A methionine on a target helix stands out in this binding site, which also offers several serines, an acidic aspartate and a nonpolar patch of isoleucine, proline and leucine. The target is a YCII-related domain-containing protein from an Anaerolineae bacterium. All structures and binding outcomes here come from computation, not experiment.

Target sequence: MYVINYTPGAAWIAGQSISDQPLMEHSSYLQQLFDEQRLLFAGPFLDNAGGMAIISVQNEVEAQAIVNCDPAVVNQIFQASLHPWLTLFDSHAGKSLKSRSANEA

Starting minibinder: QKIFKFIKKLLPKLSKRDQKKLKKALKAYLKAEKKAKKKGTKKAKKRKKKTYYYLEFILKILMAENGEGKLLREFN

The predicted pose of the binder on its target:
């Protein structure tokens, strides 16, 4: 697994919250990754320091391609760093019952 | 739609500035939905999906920023 750490880039609107940033293309991109089962977690830091995503991909080449194709990175709204990551502690070991119930309904 | 129920619940809890943000995202989606119904093209359908995901993105952020964690858990 890999962590993408997002920080404000050159095009980030200074002094404004995440909700004021032009992130429509980014939100669509994240949804696509999620639908492809490549995105496990993503969200903004509520202190407006940026955000993070956890991705599940085969190798670092694929992970770096995800970062490089991110519209928020291409448009310099965010800078991004990529980190190979190991979950050492997981208090939520198991699958969400919410996902299973949605499929059954 | 489920999303409209949550927008209606959240709006009175927001500042006027945050209401404008959510209403802007909602208007963009509704406009794109109307075009997709009328035209039915691939381009129009893609725009509808893009504006829906952005509306959902903004809704979740505004719930979190305004201490509405219970609404956010219910939406998810």
């Amino acid at each position: 697994m890999y962590v993408i750490n997002y920080t404000p880039g050159a095009a980030w609107i200074a002094g404004q919250s995440i909700s004021d940033q032009p992130l429509m293309e980014h939100s669509s991109y994240l949804q696509q990754l999620f639908d492809e089962q490549r995105l496990l977690f993503a969200g903004p830091f509520l202190d407006n320091a940026g955000g993070m995503a956890i991705i599940s991909v085969q190798n670092e080449v694929e992970a770096q391609a995800i970062v490089n194709c991110d519209p928020a990175v291409v448009n310099q709204i965010f800078q991004a760093s990529l980190h190979p990551w190991l979950t050492l502690f997981d208090s939520h070991a198991g699958k969400s019952l919410k996902s299973r119930s949605a499929n059954e309904a | 739609q489920k999303i409209f129920k949550f927008i209606k619940k959240l709006l009175p809890k927001l500042s006027k500035r945050d209401q404008k943000k959510l209403k802007k995202a909602l208007k963009a989606y509704l406009k794109a939905e109307k075009k997709a119904k009328k035209k039915g093209t691939k381009k129009a359908k893609k725009r509808k999906k893009k504006t829906y995901y952005y509306l959902e993105f903004i809704l979740k952020i505004l719930m979190a920023e305004n201490g509405e964690g219970k609404l956010l858990r219910e939406f998810n």

The binder lays helix 3 across the site, including that methionine, Met24, while helix 2 reaches target Asp20. Each mutant changes the binder and is compared with the parent sequence, the best design so far, which is replaced only when a mutant outranks it.

## Mutant 1

Binder Phe57 rests against target Leu23 and Ser27. What follows from changing phenylalanine 57 to asparagine?

Result: Predicted binding is essentially unchanged. Asn57 hydrogen-bonds to target Ser27, and binder Lys49 gains a salt bridge to target Asp35, perhaps offsetting the lost packing.

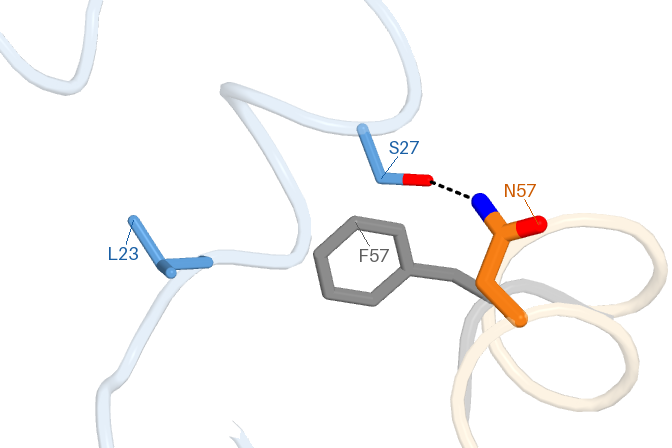
Phenylalanine 57 (gray) to asparagine (orange), with target Leu23 and Ser27 in blue. The close-ups each come from a single predicted structure, whose polar contacts are dashed; the discussion ignores those that don't recur across predictions.

## Mutant 2

Binder Tyr54 lies against target Leu23 and Met24, while loop residue Asn76 has no lasting contact. What about tyrosine 54 to glutamate with asparagine 76 to aspartate?

Result: Predicted affinity falls. Glu54 keeps target Met24 and hydrogen-bonds to Ser28, but loses Leu23, and the binder shifts. A carboxylate probably suits this nonpolar surface poorly.

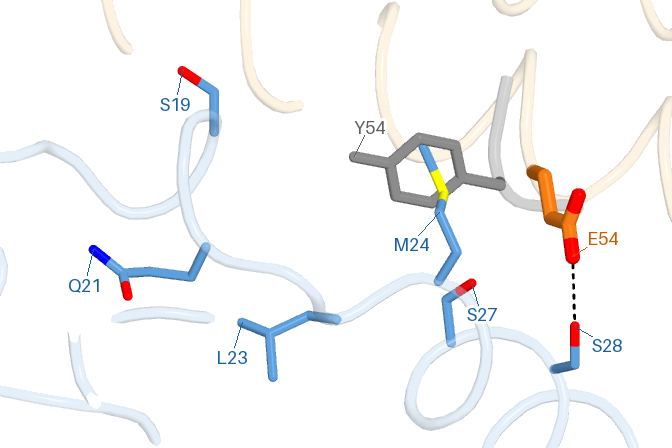
Tyrosine 54 to glutamate, near target Leu23, Met24 and Ser28.

## Mutant 3

Binder Ile61 contacts target Ile18 and Pro44; Glu65 skims target residues 17–19, Leu46 and Asn48. How does isoleucine 61 to arginine with glutamate 65 to lysine fare?

Result: Predicted binding is greatly reduced. No reliable pose emerges, so contacts cannot explain why. Placing charge against the nonpolar patch is one possible cause.

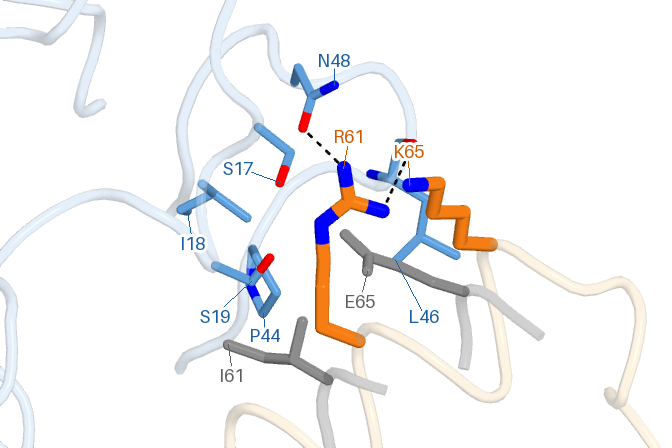
Isoleucine 61 to arginine and glutamate 65 to lysine, near target Ile18, Ser19 and Pro44.

## Mutant 4

The binder's terminal Asn76 has no steady partner on the target. Does asparagine 76 to tyrosine matter?

Result: The prediction stays about level. Tyr76 finds no partner either, which likely explains why.

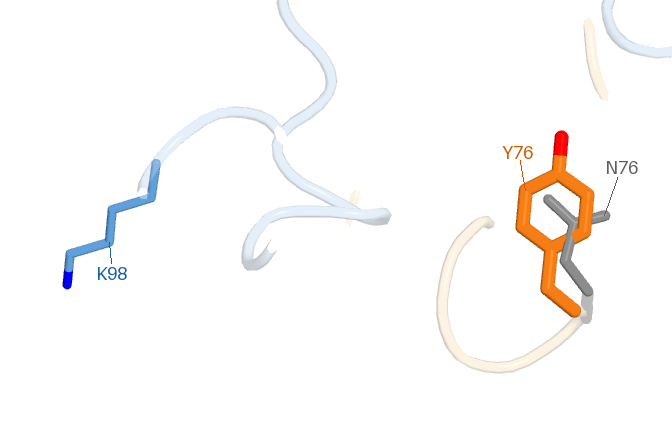
Asparagine 76 to tyrosine, with target Lys98.

## Mutant 5

Binder Glu65 only grazes the target around Ser17 and Ser19. What does glutamate 65 to arginine do?

Result: The mutant is predicted to bind more weakly. Arg65 hydrogen-bonds to target Ser17, so the contacts offer no clear reason; positive charge may be unwelcome here.

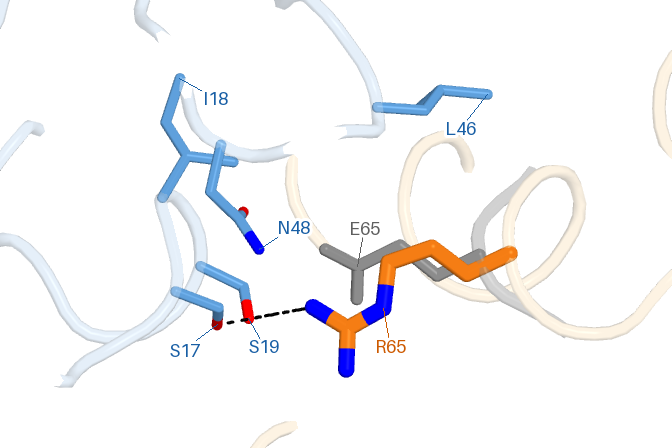
Glutamate 65 to arginine, near target Ser17, Ile18 and Ser19.

## Mutant 6

Binder Arg17 hydrogen-bonds to target Gln16 and forms a salt bridge with Asp20, while Glu65 makes only glancing contacts. What comes of arginine 17 to glutamine with glutamate 65 to tyrosine?

Result: Predicted affinity holds about steady. Gln17 disengages, while Tyr65 lies against target Ile18, Pro44 and Leu46 and hydrogen-bonds to Asn48. A loss and a gain may cancel.

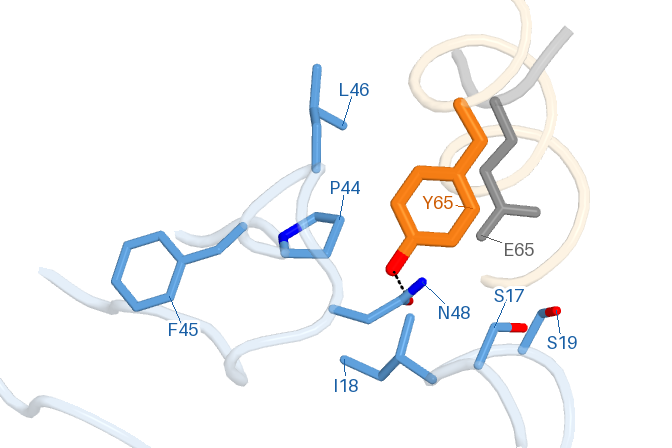
Glutamate 65 to tyrosine, near target Ile18, Pro44, Leu46 and Asn48.

## Mutant 7

Binder Ala64 sits against target Leu46, next to the loosely engaged Glu65. How does alanine 64 to isoleucine with glutamate 65 to glutamine compare?

Result: It comes out far behind in the prediction. Ile64 still meets target Leu46 and Gln65 remains loosely engaged, so the contacts explain little. Added bulk or lost charge could be responsible.

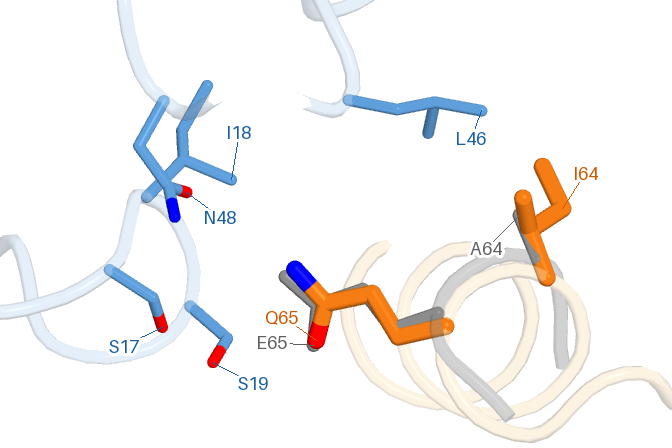
Alanine 64 to isoleucine and glutamate 65 to glutamine, near target Ser19 and Leu46.

## Mutant 8

Arg73 and Phe75, on binder helix 4, make no persistent target contact. What about arginine 73 to methionine with phenylalanine 75 to methionine?

Result: Predicted binding is about the same. Neither methionine engages the target, suggesting that both positions lie outside the interface.

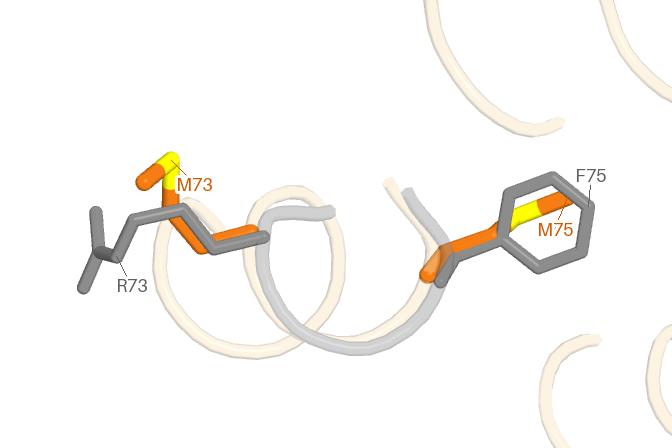
Arginine 73 and phenylalanine 75 to methionine, with no target residue close enough to draw.

## Mutant 9

Binder Phe57 touches target Leu23 and Ser27, and Asn76 lacks a partner. What is the effect of phenylalanine 57 to tyrosine with asparagine 76 to aspartate?

Result: The mutant roughly ties by the score. Tyr57 keeps target Ser27 but loses Leu23. As with asparagine, position 57 appears tolerant.

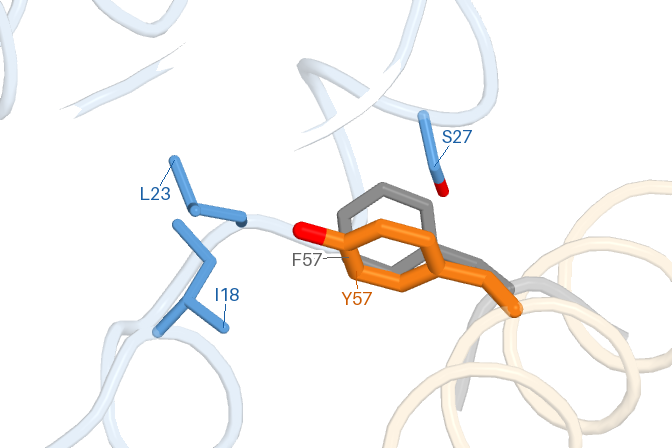
Phenylalanine 57 to tyrosine, near target Ile18, Leu23 and Ser27.

## Mutant 10

Binder Lys50 lies along target Met24 and forms a salt bridge with Glu25; Glu56 brushes target Gln31. What follows from lysine 50 to isoleucine with glutamate 56 to asparagine?

Result: Predicted binding is improved, and both changes enter the parent sequence. Ile50 keeps target Met24 without the salt bridge, and Asn56 has no steady contact. Binder Ile61 now touches target Ser19, and Glu65 hydrogen-bonds to it. A nonpolar neighbor may suit the methionine, though neither change is tested alone.

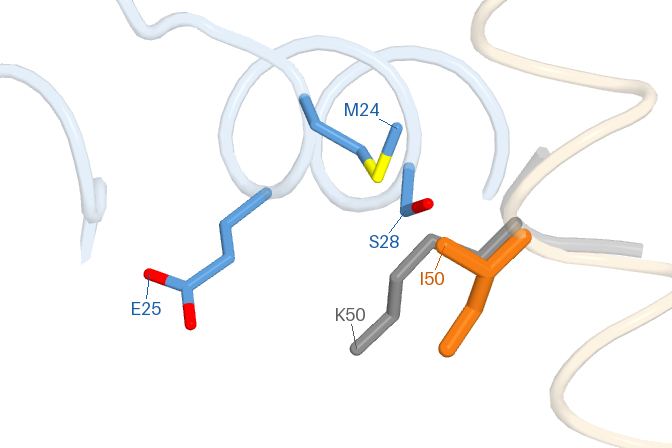
Lysine 50 to isoleucine, near target Met24, Glu25 and Ser28.

## Mutant 11

Binder Ile50 and Tyr54 share target Met24, and the tyrosine also reaches Leu23. How does isoleucine 50 to methionine with tyrosine 54 to phenylalanine fare?

Result: Predicted affinity is essentially unchanged. Both replacements preserve those contacts, suggesting that nonpolar packing matters more than the tyrosine hydroxyl.

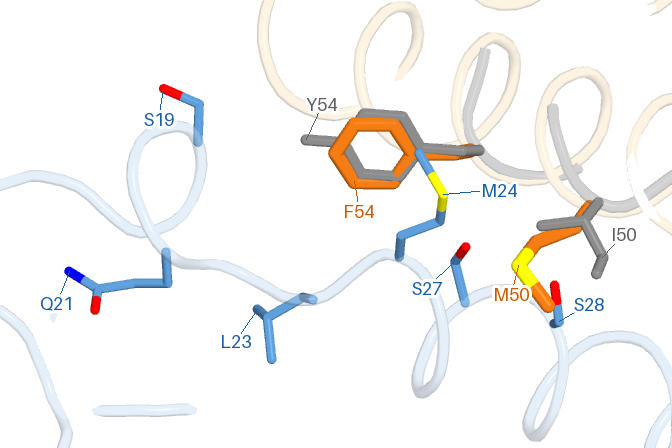
Isoleucine 50 to methionine and tyrosine 54 to phenylalanine, near target Leu23 and Met24.

## Mutant 12

Binder Tyr54 covers target Leu23 and Met24. What does tyrosine 54 to glycine do?

Result: The mutant is inferior by the score. Gly54 only skims target Met24 and Ser27. Lost ring packing and glycine's low helix propensity probably outweigh a new salt bridge from binder Arg47 to target Glu25.

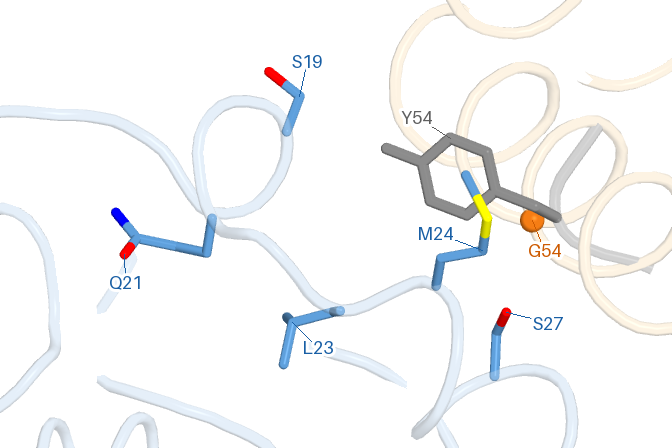
Tyrosine 54 to glycine, near target Leu23, Met24 and Ser27.

## Mutant 13

Binder Ala64 now just brushes target Leu46. What comes of alanine 64 to leucine?

Result: Predicted affinity falls sharply. Leu64 presses against target Leu46 and packing grows elsewhere, so the contacts do not explain the drop. Together with the isoleucine mutant, this suggests a preference for a small side chain.

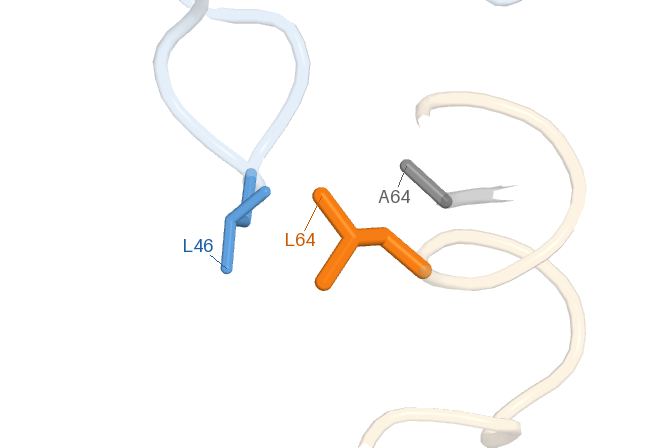
Alanine 64 to leucine, beside target Leu46.

## Mutant 14

Ala28, on binder helix 2, has no regular partner, while Ile58 rests on target Ser19. What about alanine 28 to glutamine with isoleucine 58 to glutamine?

Result: The mutant is predicted to bind more tightly and becomes the parent sequence. Gln28 grazes target Met24; Gln58 stays against target Ser19 and hydrogen-bonds to its backbone. Binder Ile61, Leu62 and Glu65 also gain contacts. Satisfying a backbone polar group plausibly helps, although the two changes cannot be separated.

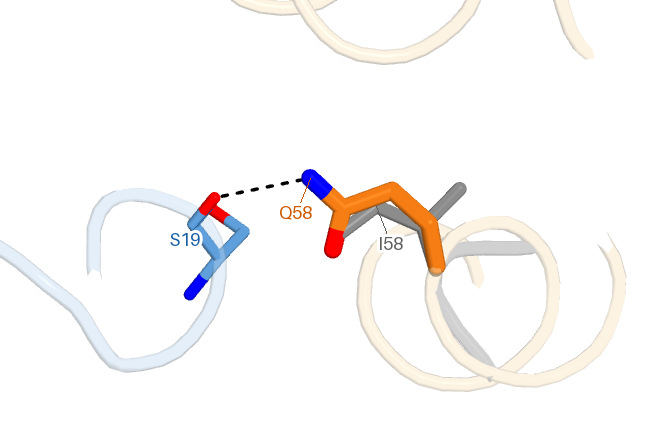
Isoleucine 58 to glutamine, beside target Ser19.

## Mutant 15

Binder Arg17 and Lys21 both form salt bridges with target Asp20, and hydrogen-bond to target Gln16 and Ser19 respectively. How does arginine 17 to tyrosine with lysine 21 to tyrosine compare?

Result: Predicted binding is strongly reduced. Tyr17 hydrogen-bonds to target Gln16 and Tyr21 to target Asp20, but both salt bridges vanish. Neutral hydroxyls seem poor substitutes for charge pairing.

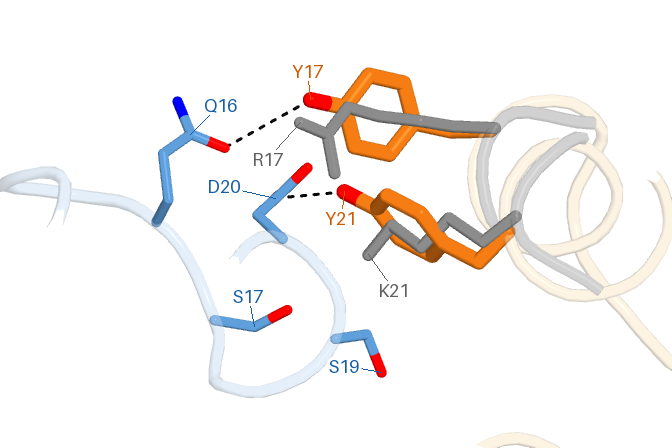
Arginine 17 and lysine 21 to tyrosine, near target Gln16, Ser19 and Asp20.

## Mutant 16

Binder Tyr53 leans on target Ser28 and Gln31. What is the effect of tyrosine 53 to aspartate?

Result: Predicted affinity rises, and the change joins the parent sequence. Asp53 keeps both contacts and adds a hydrogen bond to target Ser28, which binder Ile50 now also touches. A short acceptor likely suits this polar stretch of helix.

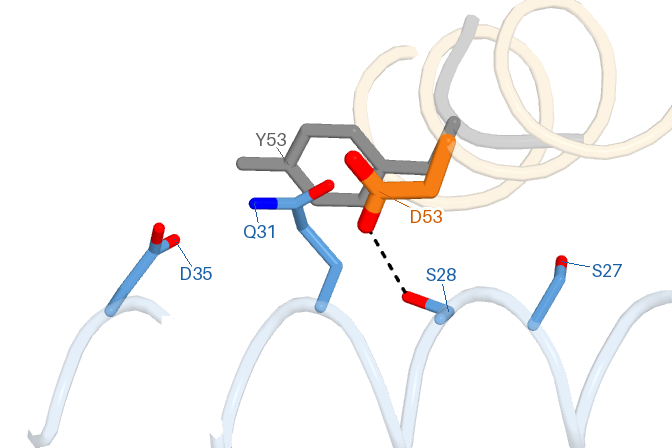
Tyrosine 53 to aspartate, near target Ser28 and Gln31.

## Mutant 17

Binder Lys21 engages target Ser19 and Asp20, while Glu65 now hydrogen-bonds to target Ser17, Ser19 and the backbone of Ile18 and Ser19. What follows from lysine 21 to glutamate with glutamate 65 to aspartate?

Result: The mutant is far inferior by the score. Glu21 puts negative charge beside target Asp20, and Asp65 loses the hydrogen bonds, merely grazing target Leu46. Repulsion and shorter reach may both contribute.

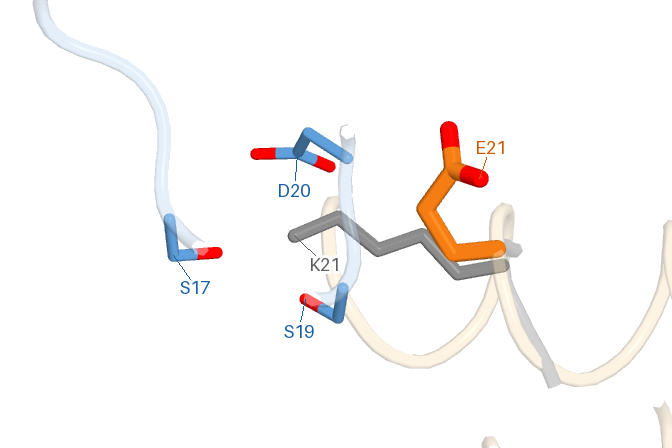
Lysine 21 to glutamate, near target Ser17, Ser19 and Asp20.

## Mutant 18

Binder Arg17 pairs with target Asp20, and Gln58 hydrogen-bonds to the backbone of target Ser19. How does arginine 17 to histidine with glutamine 58 to phenylalanine fare?

Result: It is predicted to bind much more weakly. His17 scarcely reaches target Asp20, and Phe58 touches target Ser19 without a hydrogen bond. Neighboring packing also loosens. Either lost polar interaction could matter.

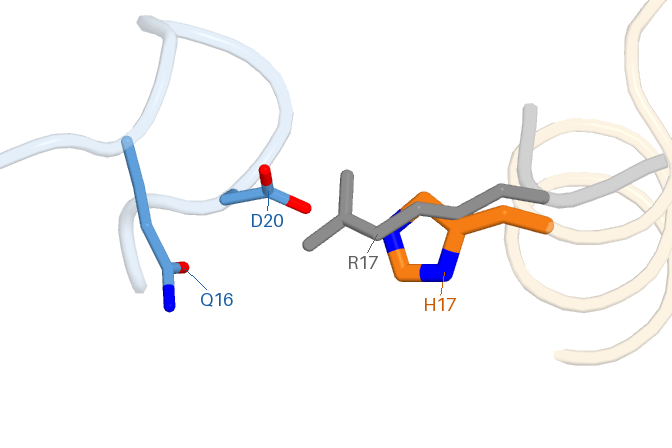
Arginine 17 to histidine, near target Gln16 and Asp20.

## Mutant 19

Binder Gln58 holds target Ser19, and Ala64 lightly touches target Leu46. What comes of glutamine 58 to proline with alanine 64 to lysine?

Result: The mutant lands far behind in the prediction, with no dependable pose from which to read contacts. Proline may disrupt helix 3, and lysine may be too large for position 64.

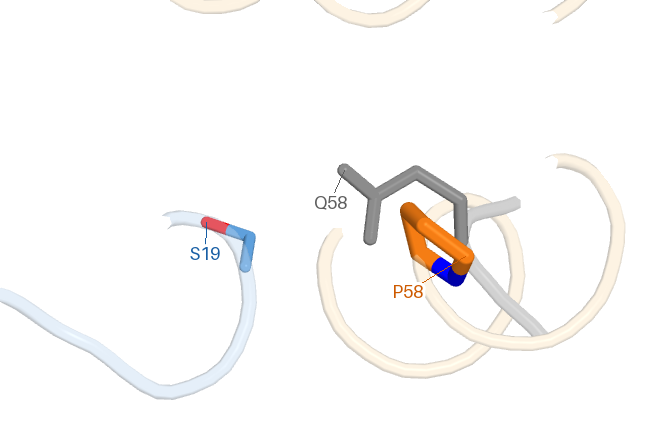
Glutamine 58 to proline, laid onto the parent sequence's pose beside target Ser19.

## What the predictions favor

Mutant 16 is the best design overall, far ahead of the start in the prediction and with a confidently modelled interface. It carries alanine 28 to glutamine, lysine 50 to isoleucine, tyrosine 53 to aspartate, glutamate 56 to asparagine and isoleucine 58 to glutamine.

Final sequence: QKIFKFIKKLLPKLSKRDQKKLKKALKQYLKAEKKAKKKGTKKAKKRKKITYDYLNFQLKILMAENGEGKLLREFN

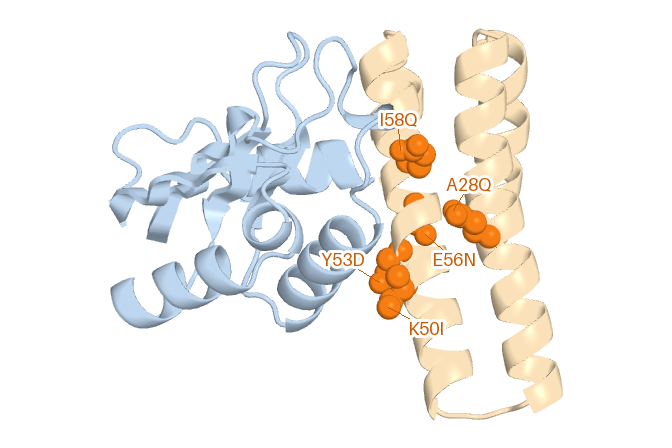
The final complex, with the target pale blue, the binder pale orange and side chains that differ from the start as orange spheres.

Around target residues 17–20, the predictions favor polar partners: positive side chains at binder positions 17 and 21 for Asp20, glutamine at 58 for the Ser19 backbone, and glutamate at 65 to reach the serines and adjoining backbone. Further along, aspartate at binder position 53 suits target Ser28.

The favored nonpolar contacts come from isoleucine or methionine at binder position 50 and an aromatic ring at 54, both on target Met24, and from isoleucine at 61 on target Ile18 and Pro44. Binder position 57 accepts asparagine or tyrosine, and 73, 75 and 76 appear to matter little.

The predictions argue against enlarging binder Ala64, removing the ring at 54 or placing positive charge at 65. Paired changes also caution against giving up both salt bridges to target Asp20, shortening binder Glu65, charging position 61, or putting phenylalanine or proline at 58.